# Shaping a minibinder for a TIGR01741 family protein

The starting design is a helical minibinder of 77 residues, set against a TIGR01741 family protein from Thermoactinomycetaceae (possibly just one domain of it). Every structure and binding effect here is computed, and none is measured.

Target sequence: MDHPKLDSIYQSIAQTVIEMIPEEWTKVYVYGELMDGVQSTYFYYYPTANEEPVQIFDIPELFEVDEEEFDQLRDQLDEHLENLRNEFKQSGHEPWSTFTMVFDHLGKFKAEYGYEDLSKTDHYDRMIIWEYKYLGLVPKSNFGRDILEEYLKETEGKAID

Starting binder: MIEEELAEIVLNAVSEEQIEKAKEIMEGKEDLVDPMEVIKRVLKKFDEGNVNALDELSEDELAAVIVYLKKHYRVIN

Folding the sequences together gives this model.
Amino acid sequence: MDHPKLDSIYQSIAQTVIEMIPEEWTKVYVYGELMDGVQSTYFYYYPTANEEPVQIFDIPELFEVDEEEFDQLRDQLDEHLENLRNEFKQSGHEPWSTFTMVFDHLGKFKAEYGYEDLSKTDHYDRMIIWEYKYLGLVPKSNFGRDILEEYLKETEGKAID
Amino acid sequence: MIEEELAEIVLNAVSEEQIEKAKEIMEGKEDLVDPMEVIKRVLKKFDEGNVNALDELSEDELAAVIVYLKKHYRVIN
């Protein structure tokens, strides 16, 4: 593993996300899933003035952003995650399927990788679980809450395979 | 079929004009159609051999799916 290259990519991810956030913030949670042909990347951030996190998809609805410029930044973020995964492949490591990066306004960060087979679960289910595990979020919809409730039953009653 | 494969199929098949029309259809209706429930139903129907599962969707359901998939996914060429 080439740590200077990884550090450069982590820096690029953070810089791109920060450019997308149109207000002061204290903490950011980035999530990505990559497989051949398609990827899904999103983040939440905590505004300095608010206890409620803001999801990337809500930013254009809450703020007057240039949509073309915002979409270009989303493309750049996706490219950074793709570059990160390619670095794992080129270094001879198993390419991850999921990526989580958490960073704060003081410069602290951590990165985590997952290797689960994405074809065995639904994207929405993974999103609900990730939001709960990292942010403590409970879905507002009954459909989402039922998914989370099933996960919690499995975690409380038996080990998750 | 999985949601990611559906996203690739749908997003490669729709134009930017069709995506904008879907957004217009869903304006003010976001609470009326849950795209995640629709997608799970479509994927199940595909697994059961129903190759026309997308064609069976209402205009509102299809629009909701297009908007959701465009929001959540990027196709890698």
């Amino acid at each position: 593993m080439d740590h200077p290259k990884l550090d450069s990519i982590y820096q690029s991810i953070a810089q791109t996300v920060i450019e997308m956030i149109p207000e002061e913030w204290t903490k950011v949670y980035v999530y990505g899933e990559l497989m051949d042909g398609v990827q899904s990347t999103y983040f939440y951030y905590y505004p300095t003035a608010n206890e409620e996190p803001v999801q990337i998809f809500d930013i254009p609805e809450l703020f007057e952003v240039d949509e073309e410029e915002f979409d270009q930044l989303r493309d750049q973020l996706d490219e950074h995650l793709e570059n990160l995964r390619n670095e794992f492949k080129q270094s001879g490591h198993e390419p991850w399927s999921t990526f989580t990066m958490v960073f704060d306004h003081l410069g602290k960060f951590k990165a985590e990788y997952g290797y689960e087979d994405l074809s065995k679960t639904d994207h929405y289910d993974r999103m609900i679980i990730w939001e709960y595990k990292y942010l403590g979020l409970v879905p507002k919809s009954n459909f989402g809450r039922d998914i989370l409730e099933e996960y919690l039953k499995e975690t409380e009653g038996k080990a998750i395979d | 079929m999985i949601e990611e494969e559906l996203a690739e199929i749908v997003l490669n098949a729709v134009s930017e004009e069709q995506i904008e029309k879907a957004k217009e259809i869903m304006e003010g209706k976001e609470d009326l159609v849950d795209p995640m429930e629709v997608i799970k139903r479509v994927l199940k129907k595909f697994d059961e051999g129903n190759v026309n599962a997308l064609d069976e969707l209402s205009e509102d359901e299809l629009a909701a799916v297009i908007v959701y998939l465009k929001k959540h996914y990027r196709v890698i060429n």

The binder's N-terminus and first helix lie near target Met35, Val38 and His123, while its third helix faces target Asp122, Tyr124 and Phe143. The end of its fourth helix meets target Phe57, and its tail runs along target Gly37 to Ser40. Each trial mutates the working design, meaning the best binder so far, and is judged against it.

## 1. Y73D

Does Y73D weaken or strengthen binding? It weakens predicted binding greatly. The binder's Tyr73, in the tail, rests against target Val38, Ser40 and His123, and with aspartate there the binder finds no reliable placement. A small, charged group is probably a poor substitute for a ring at this partly nonpolar spot. Tyr73 stays.

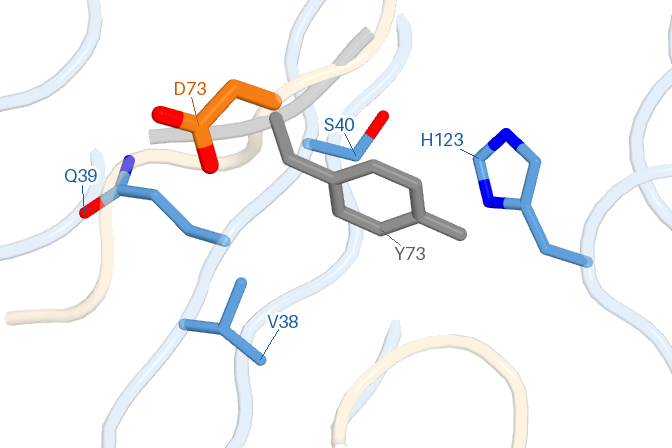
Y73D laid onto the earlier design's pose near target Val38, Ser40 and His123, with the old side chain gray, the new one orange and the target's residues blue. Here and below, any dashes link polar atoms that lie close in one sampled model; some don't hold up in repeat predictions, and the text doesn't count them.

## 2. E3Y+E4A

Does E3Y+E4A affect binding? It doesn't appear to in the model. In the first helix, Tyr3 extends the binder's contact from target His123 to Asp122 and Tyr124, while Ala4 keeps Met35 but loses Val38 and the salt bridge to Arg126. The binder's Tyr68 also gains a hydrogen bond to target His123. Gains and losses may cancel, and neither mutation is kept.

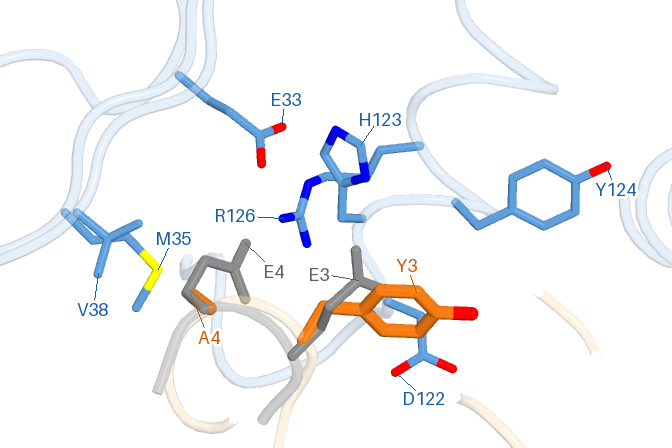
E3Y+E4A near target Met35, His123, Tyr124 and Arg126.

## 3. I2E+M36E

Does I2E+M36E improve complementarity? No, predicted binding is about the same. At the binder's N-terminus, Glu2 loses target Met35 but keeps Ser119. In its third helix, Glu36 meets target Tyr124 and Phe143 as methionine does. Neither position seems to demand a hydrophobic residue, but the pair is not adopted.

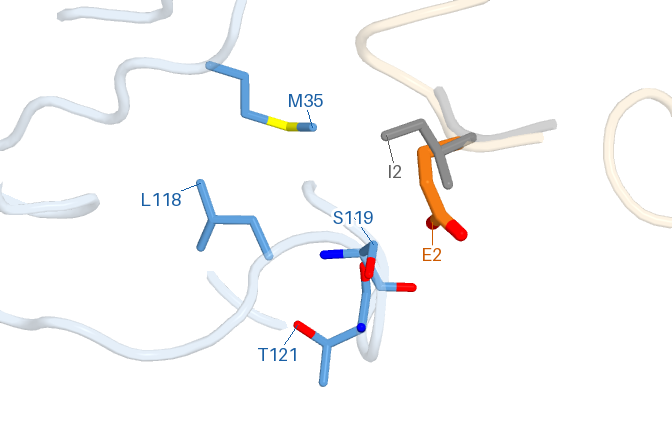
I2E near target Met35 and Ser119.

## 4. E37Q+R74Y

After E37Q+R74Y, is the target bound more or less avidly? Apparently neither, by prediction. The binder's Gln37 keeps the contact with target Phe143. In the tail, Tyr74 gives up the salt bridge to target Asp75, yet retains the backbone hydrogen bond to Gln39 and lies against Gln39 and Asp78. The bridge seems replaceable, and the working design stands.

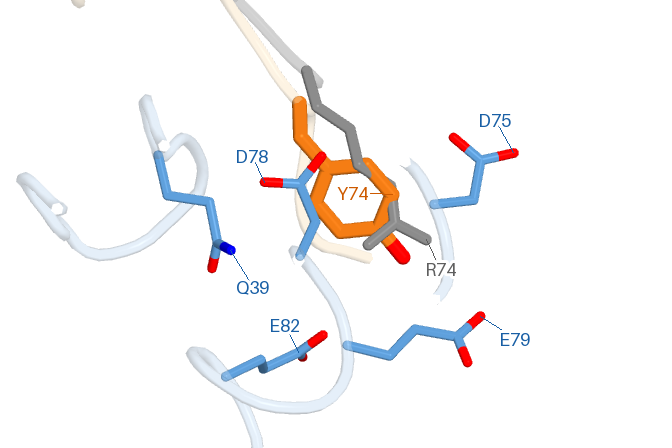
R74Y near target Gln39, Asp75 and Asp78.

## 5. E8L

Does E8L weaken or strengthen binding? Neither, as modelled. Glu8, in the binder's first helix, only grazes target Gly37, whereas leucine reaches Val38. The pairing of nonpolar side chains brings no clear gain, so Glu8 stays.

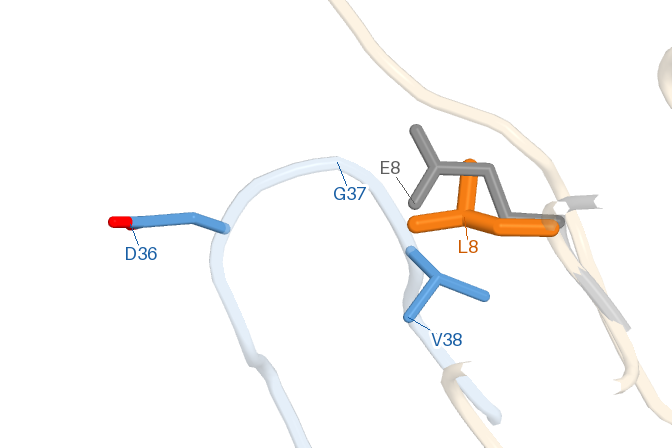
E8L near target Gly37 and Val38.

## 6. I2N+E8N

Does I2N+E8N make a difference to binding? The prediction shows little. The binder's Asn2 only brushes target Met35 and Ser119, where isoleucine sits more firmly. Asn8 reaches target Val38, and the binder's Glu3 gains a hydrogen bond to the backbone of target Tyr124. The polar pair is tolerated but not kept.

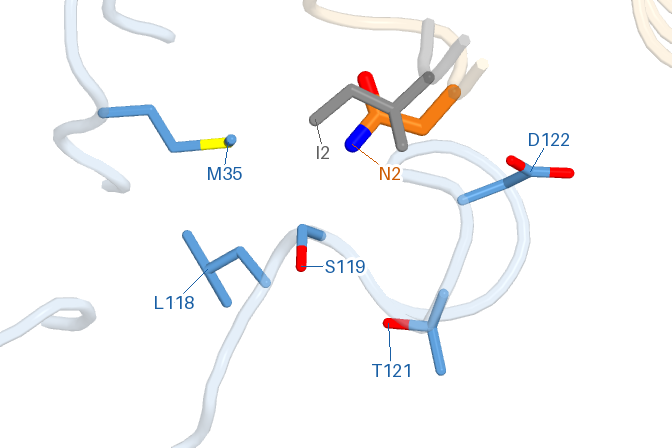
I2N near target Met35, Ser119 and Asp122.

## 7. E4D+K40F

Does E4D+K40F improve the fit to the target? Yes, predicted binding improves. The binder's shorter Asp4 loses target Val38, keeps the Arg126 salt bridge and adds a hydrogen bond to the His123 backbone. In the third helix, Phe40 trades salt bridges with target Asp122 and Asp125 for nonpolar contact with Asp122 and Tyr124, still touching Phe143. The backbone of binder Glu3 now also bonds to target Asp122.

A short acid suits a nearby backbone and a ring suits aromatic neighbors, so either mutation could be responsible. Both enter the working design.

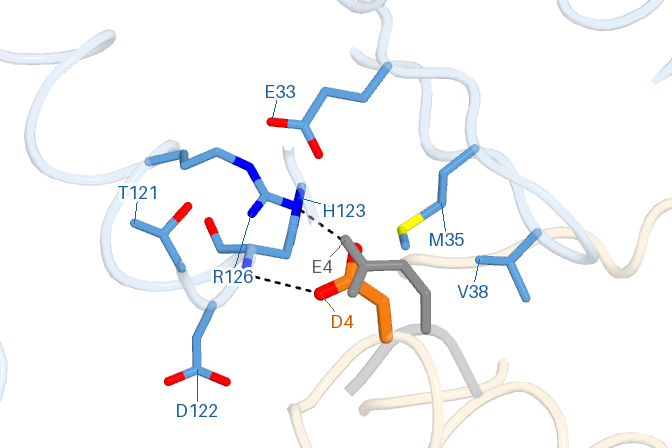
E4D near target Met35, His123 and Arg126.

## 8. D4R

After D4R, is binding more or less avid? Less avid, the model suggests. The binder's Arg4 reaches target Val38 and the Asp36 backbone, but forfeits the His123 hydrogen bond and the Arg126 salt bridge. Those losses, with a positive charge brought near Arg126, probably outweigh the new contacts. Asp4 stays.

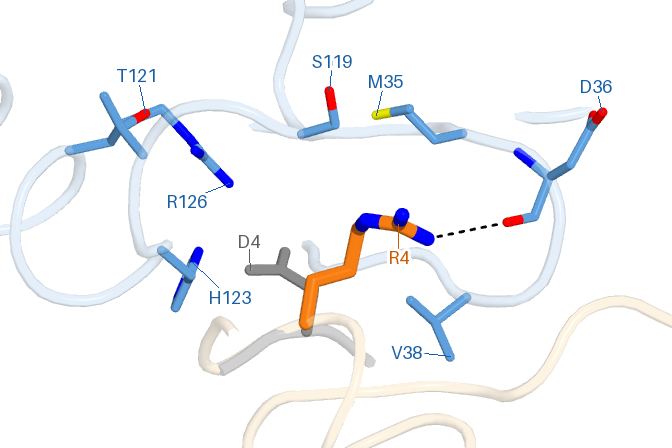
D4R near target Asp36, Val38, His123 and Arg126.

## 9. I2N+R74E

Does I2N+R74E weaken or strengthen binding? It weakens it sharply in the prediction, leaving no dependable pose. In the working design, binder Arg74 forms salt bridges with target Asp75 and Asp78, which glutamate would be expected to repel. Since Asn2 and an uncharged Tyr74 are each tolerated in earlier pairs, charge reversal is the likelier cause, though it is not tested alone. Both mutations are discarded.

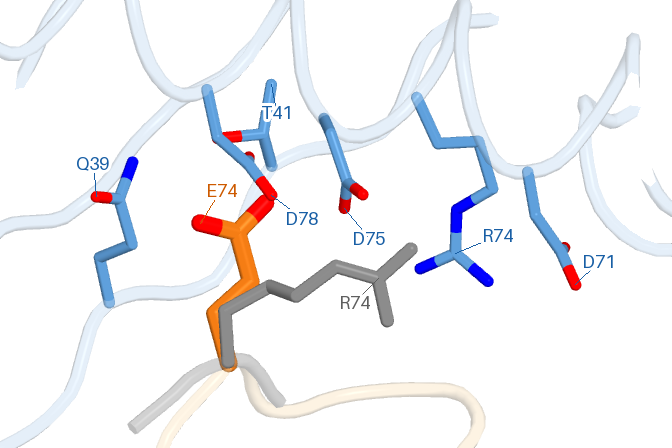
R74E laid onto the earlier design's pose near target Gln39, Asp75 and Asp78.

## 10. I2T+E8L

Does I2T+E8L affect binding? It seems to: computed binding improves. The binder's Thr2 shifts contact from target Ser119 to Lys120, and Leu8 lies against Gly37 and Val38, as Glu8 does by this stage. Leucine alone changes little in trial 5, but that binder differs, so threonine cannot take sole credit. The contacts offer no clear explanation. Both mutations are carried forward.

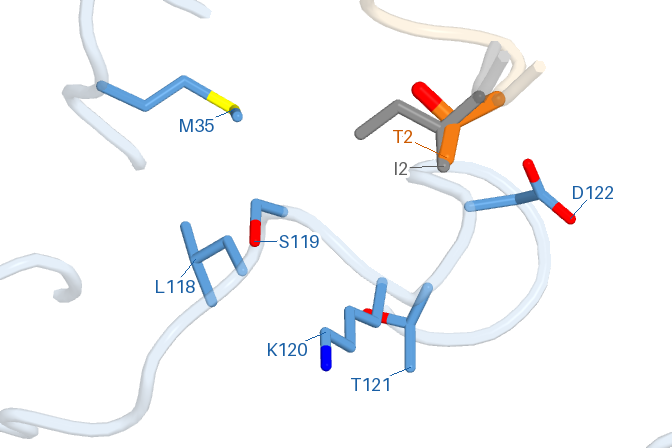
I2T near target Ser119 and Lys120.

## 11. F40V+Y73A

Does F40V+Y73A improve complementarity? No, predicted binding is far worse. The binder's Val40 keeps target Phe143 but loses Asp122 and Tyr124, while Ala73 loses His123 and scarcely reaches Val38. Binder Asp4 also loses its bond to the target's His123 backbone. Removing two rings probably leaves the interface underfilled, although their shares cannot be separated. Both rings stay.

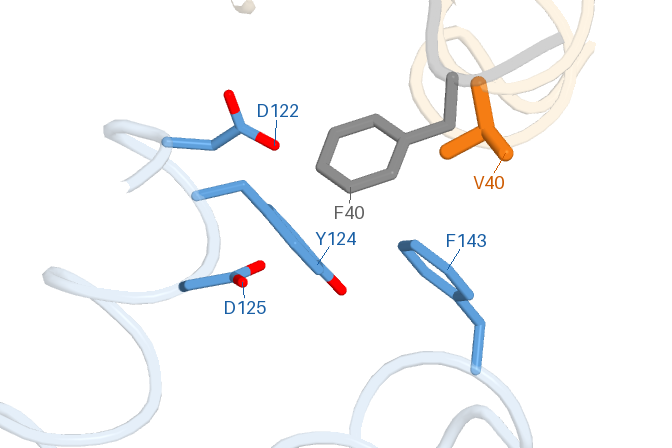
F40V near target Asp122, Tyr124 and Phe143.

## 12. K71D

After K71D, is the target held more or less avidly? Much less avidly, by prediction. At the end of the binder's fourth helix, the backbone hydrogen bond to target Arg74 survives, but contact with target Phe57 disappears. Lysine's long carbon chain can lie against that ring, whereas aspartate is short and may also be repelled by nearby target Glu61. Lys71 stays.

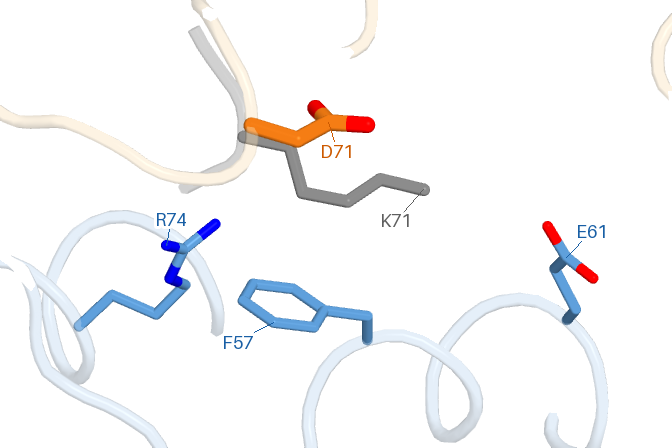
K71D near target Phe57, Glu61 and Arg74.

## 13. I76N

Does I76N weaken or strengthen binding? It weakens modelled binding. In the binder's tail, Asn76 keeps the backbone hydrogen bond to target Gly37 but loses isoleucine's close fit against Gly37, Val38 and Gln39. Binder Leu8 also loses touch with that stretch, suggesting that the two nonpolar residues support each other. Ile76 stays.

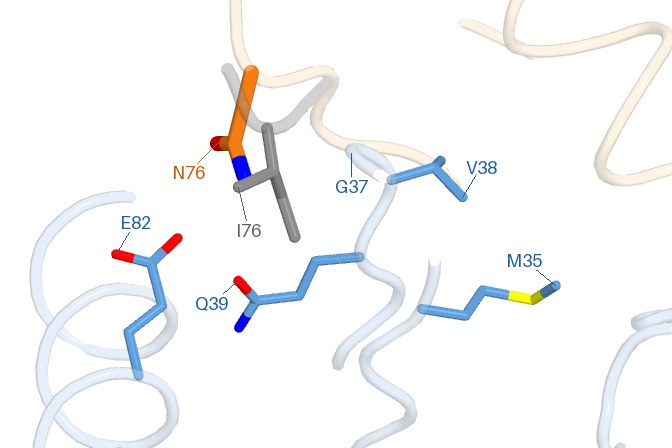
I76N near target Gly37, Val38 and Gln39.

## 14. E3Y

Does E3Y on its own affect binding? It seems to: predicted binding falls steeply. The binder's Glu3 now hydrogen-bonds to the backbone of target His123 and Tyr124, and through its own backbone to Asp122. Tyrosine still touches Asp122 and His123, but those bonds vanish, as does the one from binder Asp4 to His123.

Why is Tyr3 tolerated in trial 2? That trial also changes position 4, and its starting binder lacks this network, so there is probably less to lose. Glu3 stays.

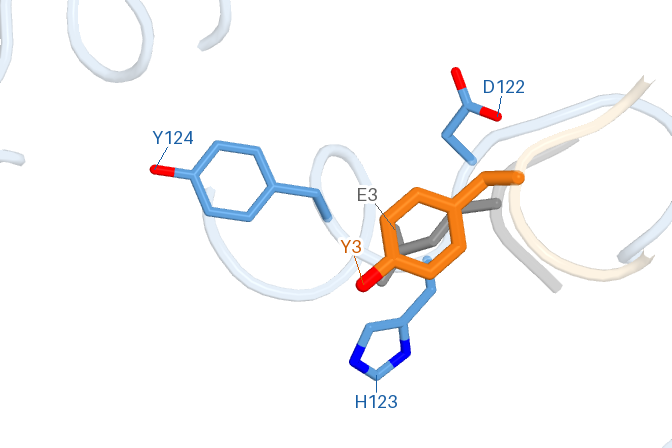
E3Y near target Asp122, His123 and Tyr124.

## 15. E3K+L8I

Does E3K+L8I improve the fit? No, computed binding worsens greatly. The binder's Lys3 gains a salt bridge to target Asp122, but the hydrogen bonds from positions 3 and 4 to that region are lost again. Ile8 preserves contact with target Gly37 and Val38, which points toward Lys3 as the likelier cause. Neither mutation is kept.

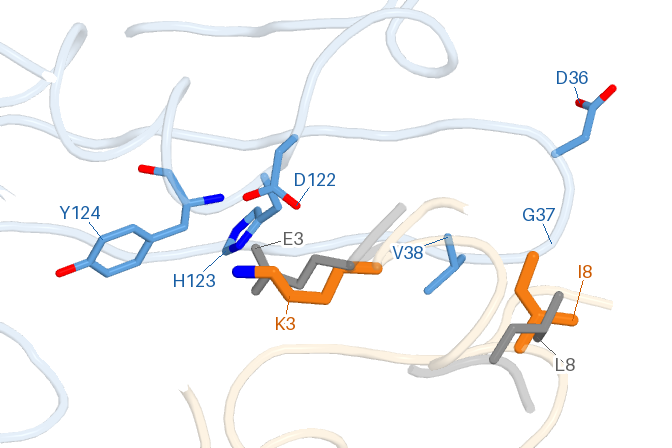
E3K+L8I near target Gly37, Val38, Asp122 and His123.

## 16. D4P+F40L

After D4P+F40L, is binding more or less avid? Far less avid, as modelled. The binder's Pro4 touches target Met35 and His123 but forms neither the Arg126 salt bridge nor the His123 hydrogen bond. Leu40 keeps only target Phe143, and binder Glu3 loses its bonds to target Asp122 and His123. Either mutation could loosen this region, and both are dropped.

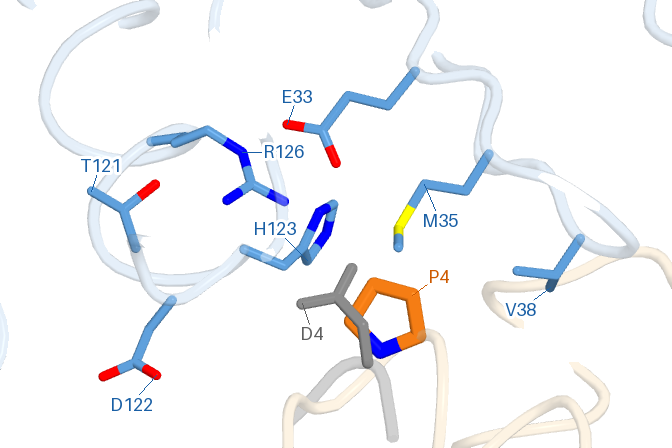
D4P near target Met35, His123 and Arg126.

## 17. Y73F

Does Y73F weaken or strengthen binding? It strengthens predicted binding. The binder's Phe73 retains target Val38 and His123 and recovers the Ser40 contact seen at the start, while binder Glu3 settles against target Tyr124. Tyrosine's hydroxyl has no evident bonding partner, so removing it may let the ring sit more comfortably. Phe73 joins the working design.

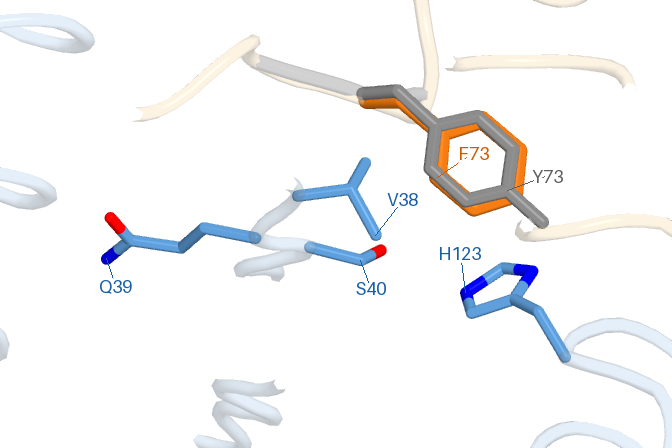
Y73F near target Val38, Ser40 and His123.

## 18. E37Y

Does E37Y affect binding? It doesn't appear to in the prediction. In the binder's third helix, tyrosine touches only target Phe143, just like glutamate and, earlier, glutamine. This position seems permissive, and Glu37 stays.

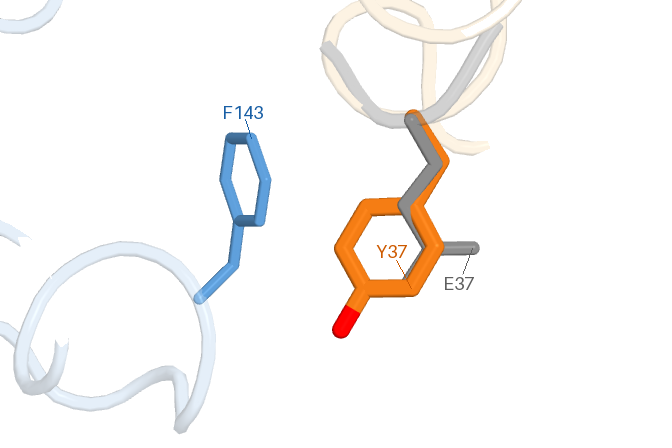
E37Y near target Phe143.

## 19. F73L+I76M

Does F73L+I76M improve complementarity? No, predicted binding worsens. The binder's Leu73 keeps target Val38 and His123 but loses Ser40, while Met76 keeps isoleucine's contacts and adds target Leu34. Leucine may fill the site less well than a flat ring, or flexible methionine may carry a cost. Neither is adopted.

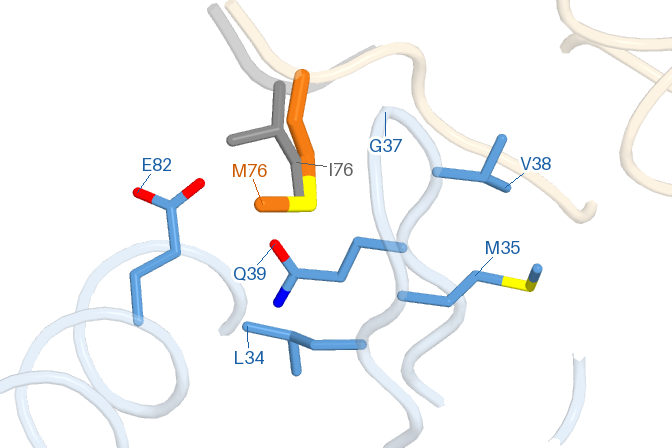
I76M near target Leu34, Gly37, Val38 and Gln39.

## What this target wants

The best design overall carries I2T+E4D+E8L+K40F+Y73F. It is predicted to bind far better than the starting design, with a confidently modelled interface.

Final binder: MTEDELALIVLNAVSEEQIEKAKEIMEGKEDLVDPMEVIFRVLKKFDEGNVNALDELSEDELAAVIVYLKKHFRVIN

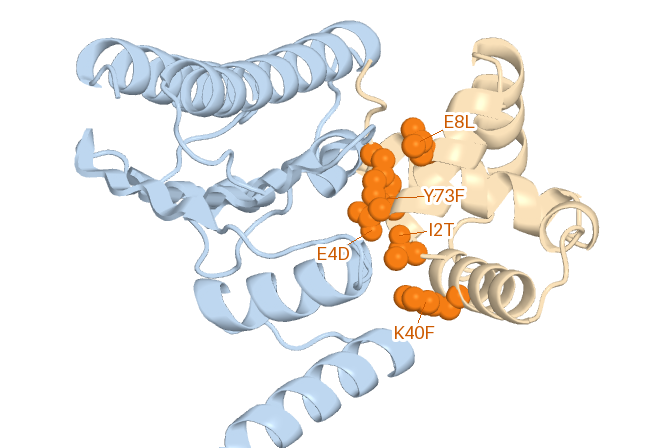
The whole final complex, with the target pale blue, the binder pale orange and the side chains that differ from the start as orange spheres.

The predictions favor acids at binder positions 3 and 4. Glu3 and Asp4 bond to the target backbone at His123 and Tyr124, and Asp4 pairs with Arg126, even though target Asp122 and Glu33 are close. They also favor phenylalanine at binder position 73, against target Val38, Ser40 and His123. Phenylalanine at position 40, against target Tyr124, looks useful too, though it is never tested alone.

Binder Lys71 supplies a long side chain beside target Phe57, and Ile76 a nonpolar one along target Gly37 to Gln39. Binder Arg74 suits target Asp75 and Asp78, although tyrosine is tolerated. Positions 2, 8, 36 and 37 appear more flexible, with Thr2 and Leu8 favored as a pair.

The predictions argue against giving the binder positive charge at 3 or 4, acids at 71, 73 or 74, smaller replacements for the rings at 40 and 73, or a small polar residue at 76. Once Glu3 and Asp4 have formed their hydrogen bonds, the model favors leaving both in place.